A binder for small ribosomal subunit protein bS6, here from a Zixibacteria bacterium, faces a mixed surface of strands and loops. It has to cover greasy side chains while satisfying the charges, hydroxyls and backbone groups among them.

The target sequence is: MRTYELTFILNPNLDEETVSAEIKKIEDQIKSLNGKVLEIQPLGLRSLTYEIKKHRQGNYITIYYEAEPGVSTQIENTMKLNESILRFLTIVLRPSEYTRKEKEEKETPQPESSE

The starting design, a helical minibinder, is: MDIEEIIEEFIEKFVKKYGVDPPFVRIQLLDLLDPKLEGSSTEEREKKIREVIEQFEEPFKEVMEEEKKEEREE

Folding the sequences together gives this model.
């Protein structure tokens, strides 16, 4: 089992339903290959430092998952055929690189003075 | 010196300096690097990485400044 960081950039013109469907496809494929999705971070629509396929913006999503070696190659091969994906990058994370669990409920903003 | 360590050091600096998410920087930087590293010796690859990073920072800074302007107007 290795931990992977998969980042991909979607066509900025996709609507919310299509974006969700693209993310779901990747999530399902990871699970079908006996991987475990740890976290999905929609990083948002961002300006690109340089144009990709004539787009100056892209919708960034990062998925952290655990899987056996070789699963990432299969995921990437599927993504290469996907016209909605402008770019993708998978890296293998060291255990220390993903131990950030700051998404826990450690910070519940109290409504201190609601009226 | 490990090439991955060099790249990750610069990514950390960009994250701290510009307040961006690491994957956002990494994907743009590494996509730019891949074609430039072909057929290079280890020493030549390190030099190319440093040059690419230097050339990447100025356009990156300009984009970040433009995004800040748009956020202020919104």
């Amino acid at each position: 089992m290795r931990t992977y960081e998969l980042t991909f950039i979607l066509n900025p013109n996709l609507d919310e339903e299509t974006v969700s469907a693209e993310i779901k496809k990747i999530e399902d494929q990871i699970k079908s290959l006996n991987g475990k999705v740890l976290e999905i971070q929609p990083l948002g629509l961002r300006s690109l430092t340089y144009e990709i396929k004539k787009h100056r913006q892209g919708n960034y999503i990062t998925i952290y998952y655990e899987a056996e070696p070789g699963v990432s190659t299969q995921i990437e091969n599927t993504m290469k055929l996907n016209e909605s994906i402008l770019r993708f990058l998978t890296i293998v994370l060291r255990p220390s690189e993903y131990t950030r669990k700051e998404k826990e409920e450690k910070e519940t903003p109290q409504p201190e003075s609601s009226e | 010196m490990d090439i991955e360590e060099i790249i990750e050091e610069f990514i950390e600096k960009f994250v701290k300096k510009y307040g961006v998410d690491p994957p956002f920087v990494r994907i743009q930087l590494l996509d730019l690097l891949d074609p430039k590293l072909e057929g290079s010796s280890t020493e030549e690859r390190e030099k190319k990485i440093r040059e690419v990073i230097e050339q990447f920072e100025e356009p990156f800074k300009e984009v970040m400044e433009e995004e800040k302007k748009e956020e202020r107007e919104e």

Every structure and binding outcome here comes from prediction, with nothing measured. Each variant is built on the best design so far and compared with it. Replaced residues belong to the binder, and the partners they touch belong to the target.

## Position 64

Met64, on the third helix, grazes the target's Arg46. What does Met64Leu do? Predicted stability hardly moves, and the replacement is dropped. Leucine grazes the same arginine, apparently exchanging one marginal contact for another.

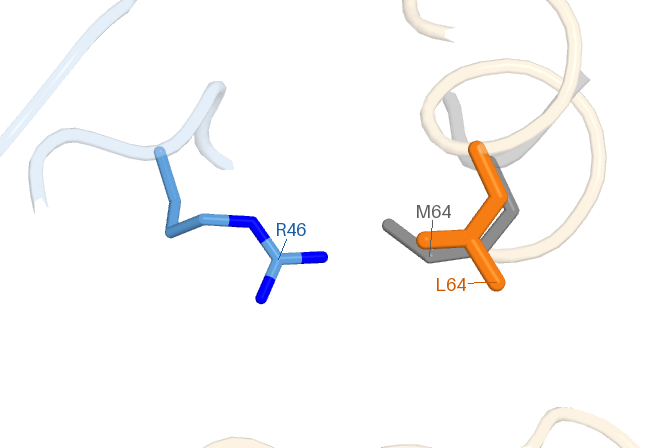
Met64Leu near Arg46, with the old side chain gray, the new one orange and target residues blue. Each close-up shows one of several predicted models, with close polar atoms joined by dashes; the description keeps to bonds found in a majority of the models.

## Positions 21 and 59

Loop residue Asp21 rests on Leu43, and Pro59 in the third helix brushes Thr49. How does Asp21Pro + Pro59Arg fare? It is predicted to stabilize the complex and is carried forward. Pro21 reaches Arg46 as well as Leu43, while Arg59 lies against Thr49 and Tyr50 and hydrogen-bonds to the Thr49 backbone. These gains may outweigh losses elsewhere, including the salt bridge from the binder's Glu67 to Arg46, but neither replacement can take sole credit.

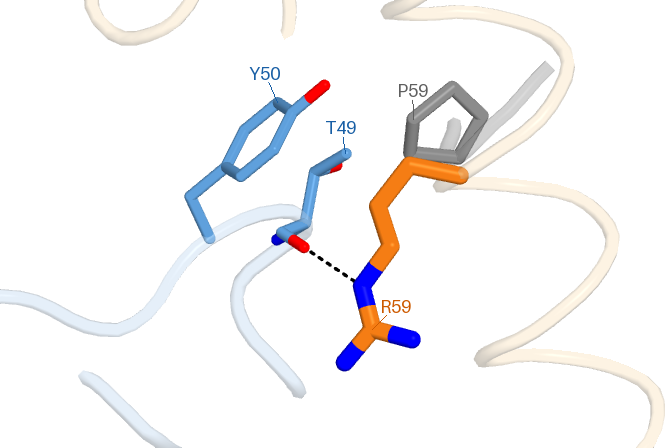
Pro59Arg beside Thr49 and Tyr50.

## Positions 59 and 60

Arg59 now holds that backbone bond, and Phe60 skims Thr49. What follows from Arg59Lys + Phe60Pro? The pair is predicted to destabilize the complex, and no reliable binding arrangement emerges. Lysine may not reproduce arginine's contacts, or proline may disturb the helix.

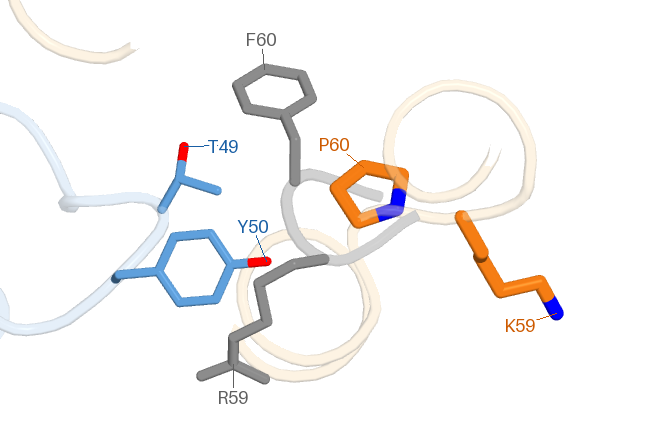
Arg59Lys + Phe60Pro laid onto the earlier design's pose, near Thr49 and Tyr50.

## Positions 55, 59 and 63

Gln55 grazes Tyr50, while Val63 joins Arg59 against Thr49. What about Gln55Arg + Arg59Phe + Val63Leu? A less stable complex is predicted. Arg55 finds no lasting partner, and Leu63 only brushes Leu48 and Thr49. Phe59 still meets Thr49 but cannot donate the side-chain hydrogen bond, one plausible cost among several.

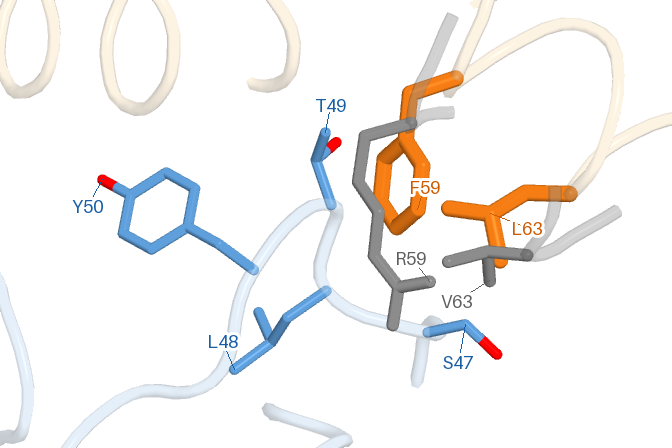
Arg59Phe + Val63Leu beside Ser47, Leu48, Thr49 and Tyr50.

## Position 23

Pro23, in the second helix, sits against Thr7 and Leu43. How does Pro23Tyr compare? It is predicted to destabilize the complex, leaving the binder's placement uncertain. The much larger side chain probably lacks room against the strands.

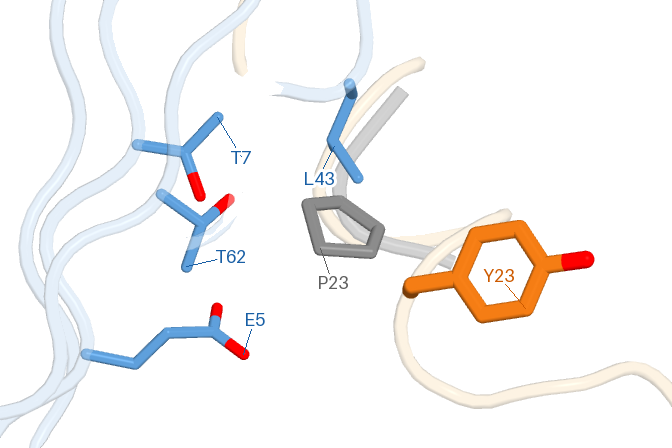
Pro23Tyr near Glu5, Thr7, Leu43 and Thr62.

## Positions 24 and 26

Phe24 lies against Arg46 and Tyr60. Arg26 forms a salt bridge with Glu5 and leans on Leu89 and Ile91. What comes of Phe24Gly + Arg26Trp? Strong destabilization is predicted, with no dependable docking. An aromatic ring and a complementary charge vanish together, and either loss could be responsible.

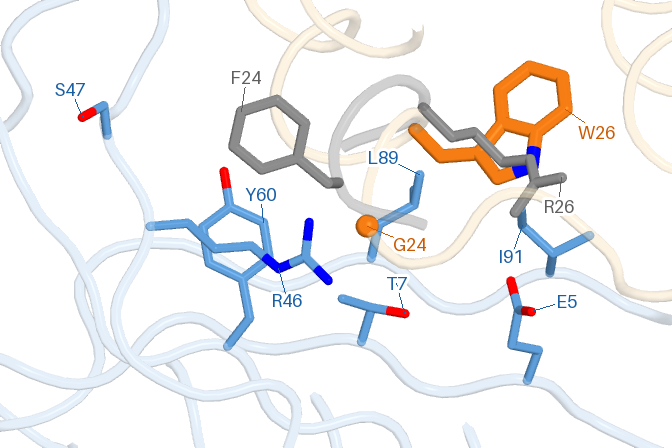
Phe24Gly + Arg26Trp near Glu5, Arg46, Tyr60, Leu89 and Ile91.

## Positions 27 and 30

Ile27 nestles among Thr7, Ile9, Arg87, Phe88 and Leu89, and Leu30 also touches Leu89. Does Ile27Val + Leu30Val matter? Predicted stability is about the same, so the pair is set aside. Both valines keep those partners, and Val27 adds Tyr60, suggesting that slightly smaller hydrophobic groups suffice.

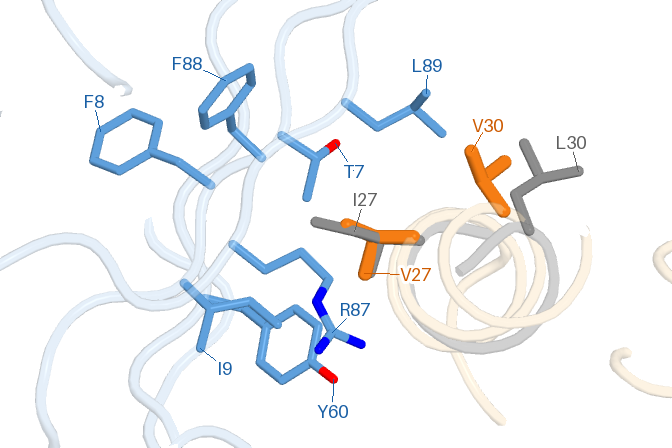
Ile27Val + Leu30Val among Thr7, Ile9, Tyr60, Arg87 and Leu89.

## Position 24

Phe24 meets Arg46 and Tyr60 with a plain ring. What does the hydroxyl of Phe24Tyr change? This replacement is predicted to stabilize the complex and is kept. Tyrosine retains both contacts and hydrogen-bonds to the Ser47 backbone, likely adding a polar anchor without sacrificing packing.

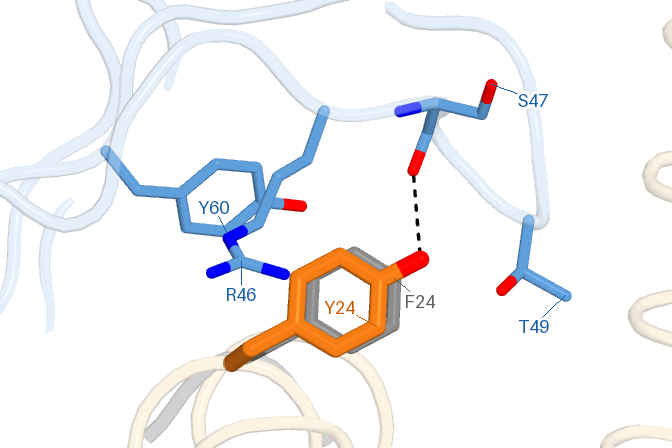
Phe24Tyr beside Arg46, Ser47, Thr49 and Tyr60.

## Position 70

Glu70, late in the third helix, forms a salt bridge with Arg56. What is the effect of Glu70Leu? The prediction is essentially unchanged, and glutamate stays. Leucine makes no consistent contact, so the bridge seems to contribute little, as is common for exposed charge pairs.

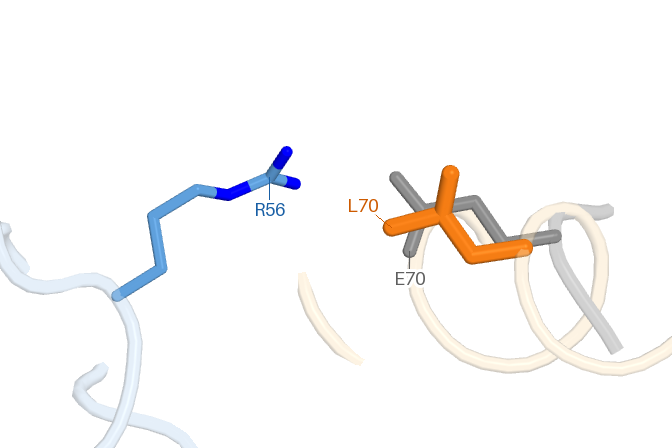
Glu70Leu near Arg56.

## Position 35

Pro35, in the second helix, has no regular contact with the target. Where does Pro35Lys lead? The variant is predicted to stabilize the complex and becomes the best design so far. The contacts do not explain this, since lysine merely brings a like charge near Arg87. Removing proline may help the helix.

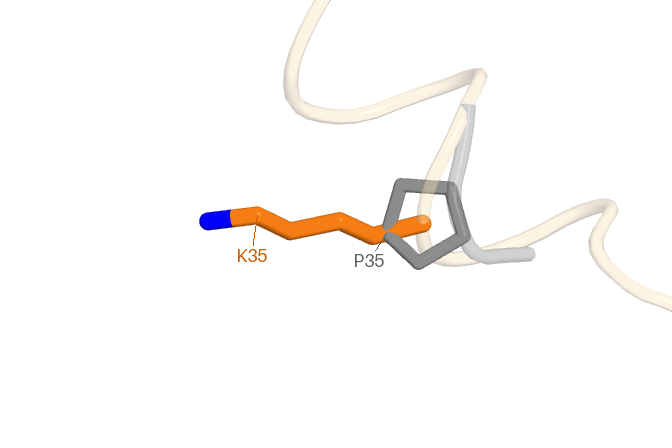
Pro35Lys, with no target residue close enough to be drawn.

## Positions 31 and 70

Asp31 rests on Arg87 and pairs with its charge, as Glu70 pairs with Arg56. How does Asp31Tyr + Glu70Gln turn out? Predicted stability holds level, and neither replacement is adopted. Tyr31 lies against Arg87, Gln70 brushes Arg56, and the binder's Lys35 is no longer close to Arg87. Ring packing and reduced repulsion may offset the lost bridges.

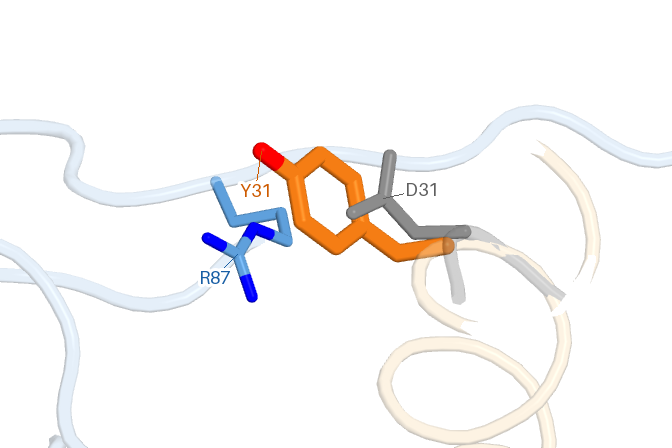
Asp31Tyr beside Arg87.

## Position 27

Ile27 now touches Thr7, Ile9, Tyr60, Arg87, Phe88 and Leu89. What happens with Ile27Ala? It is predicted to destabilize the complex. Alanine reaches only Thr7, so its methyl group probably leaves empty a space that valine could still fill.

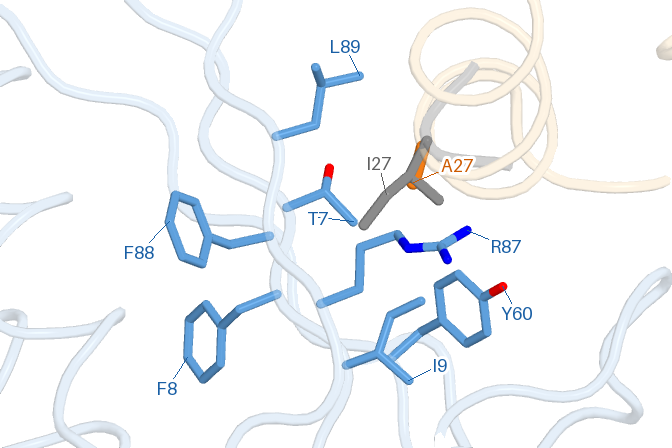
Ile27Ala facing Thr7, Ile9, Tyr60, Arg87, Phe88 and Leu89.

## Positions 3, 19 and 27

Ile3 in the first helix and Gly19 in a loop have no steady partners, whereas Ile27 fills the patch around Ile9 and Leu89. What does Ile3Pro + Gly19Asn + Ile27Leu bring? A more stable complex is predicted, and all three are retained. Pro3 and Asn19 stay out of contact, and Leu27 adds Phe8 to isoleucine's partners. The binder's Gln28 also shifts, gaining Leu48 and a bond to the Tyr50 backbone. Improved fit is plausible, though no single replacement is shown to cause it.

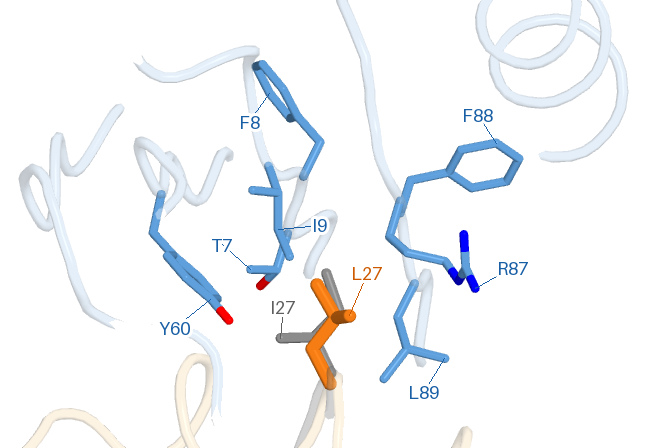
Ile27Leu among Thr7, Phe8, Ile9, Tyr60, Arg87, Phe88 and Leu89.

## Position 32

Leu32, on the second helix, leans on Tyr50. How does the ring of Leu32Phe compare? Destabilization of the complex is predicted. Phenylalanine only skims Tyr50, and the binder's Gln28 loses its bond to that residue's backbone while gaining others. The bulkier group may unsettle the fit along this loop.

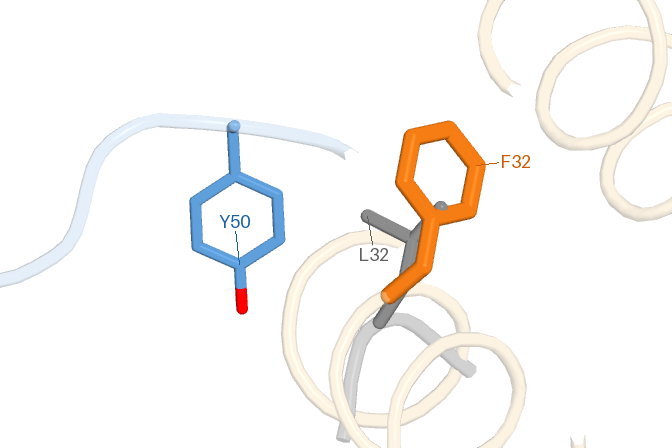
Leu32Phe beside Tyr50.

## Position 28

Gln28 touches Leu48 and Thr49 and hydrogen-bonds to the backbone of Thr49 and Tyr50. What difference does Gln28Asn make? It is predicted to destabilize the complex greatly. Asparagine still touches Thr49 and bonds to Tyr60, but both backbone bonds disappear. One carbon shorter, it probably cannot deliver its amide to the same place.

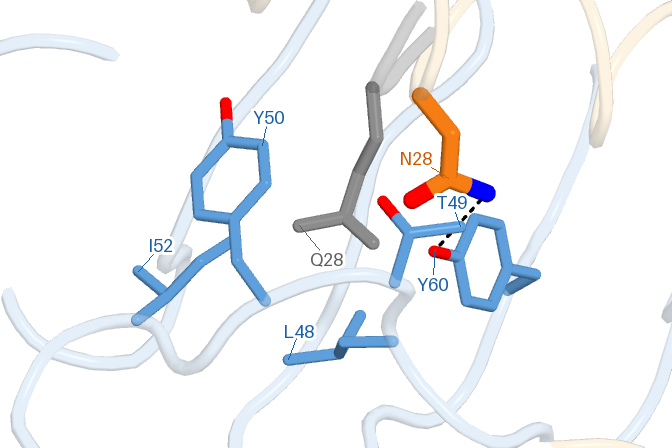
Gln28Asn near Leu48, Thr49, Tyr50, Ile52 and Tyr60.

## Position 31

Asp31 still forms its salt bridge with Arg87. What does Asp31Met do there? The complex is predicted to be less stable. Methionine rests on Arg87 without pairing charges, and the binder's Arg26 loses Leu89. Since the earlier tyrosine variant gave up the bridge without penalty, flexible methionine may simply compensate less well than a ring.

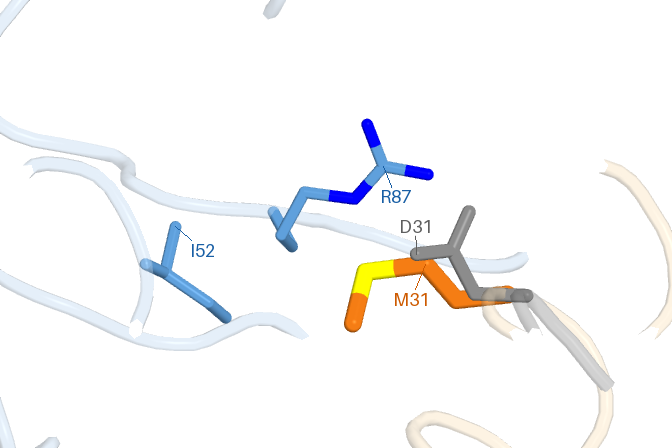
Asp31Met near Ile52 and Arg87.

## Positions 60 and 66

Phe60 grazes Thr49, and Glu66 grazes Arg56. How does Phe60Asp + Glu66Asp fare? The pair is predicted to destabilize the complex severely. Asp60 gains a hydrogen bond to Thr49, Asp66 has no stable partner, and the binder's Glu70 loses its bridge. These contacts hardly explain so large a drop. Aspartate is a poor helix former, and Phe60 may support the binder's own core.

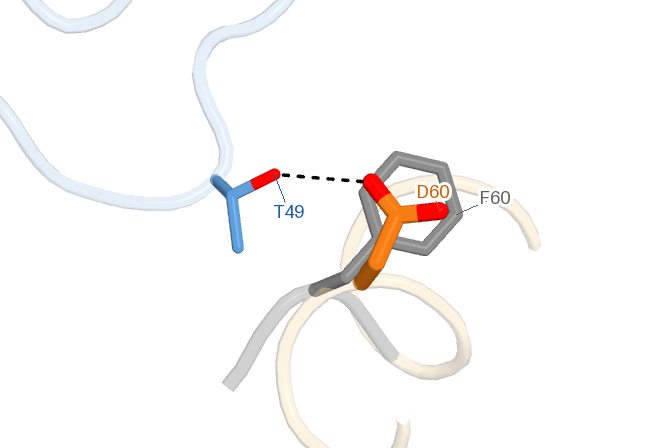
Phe60Asp beside Thr49.

## Positions 52 and 71

Val52 and Glu71, both on the third helix, make no sustained contact with the target. What comes of Val52Tyr + Glu71Arg? It is predicted to stabilize the complex and is kept. Neither new residue gains a steady partner, and the binder's Gln28 no longer presses against Thr49, so the contacts leave the gain unexplained.

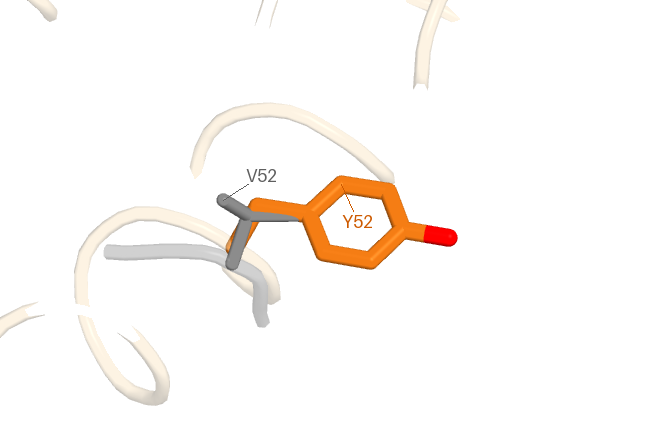
Val52Tyr, with no target residue close enough to be drawn.

## The resulting design

That last variant is the best overall, with a confidently modelled interface and far greater predicted stability than the starting complex. It carries Ile3Pro + Gly19Asn + Asp21Pro + Phe24Tyr + Ile27Leu + Pro35Lys + Val52Tyr + Pro59Arg + Glu71Arg.

Its sequence is: MDPEEIIEEFIEKFVKKYNVPPPYVRLQLLDLLDKKLEGSSTEEREKKIREYIEQFEERFKEVMEEEKKERREE

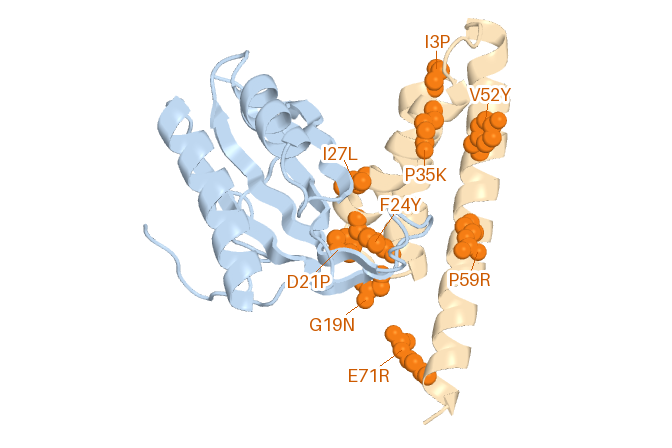
The final complex, with the target pale blue, the binder pale orange and side chains that differ from the start as orange spheres.

## What this target wants

The predictions favor an interface carried by the binder's second helix. Position 27 needs an aliphatic side chain larger than alanine against the patch around the target's Ile9 and Leu89. Compact proline suits position 23, and leucine suits position 32.

Hydrogen bonds to the target's backbone from Ser47 to Tyr50 recur in the favored designs. They come from the binder's Tyr24, Gln28 and Arg59, with the clearest evidence for tyrosine's hydroxyl and glutamine's reach. The binder's Arg26 and Asp31 complement the target's Glu5 and Arg87, although neither bridge is shown to be essential, and the one from position 70 appears dispensable.

The predictions disfavor bulky rings at binder positions 23 and 32, shortening Gln28, and methionine at 31. They also caution against removing Arg59, Phe60, or the ring at 24 together with Arg26, though those losses were seen only in combination with other replacements.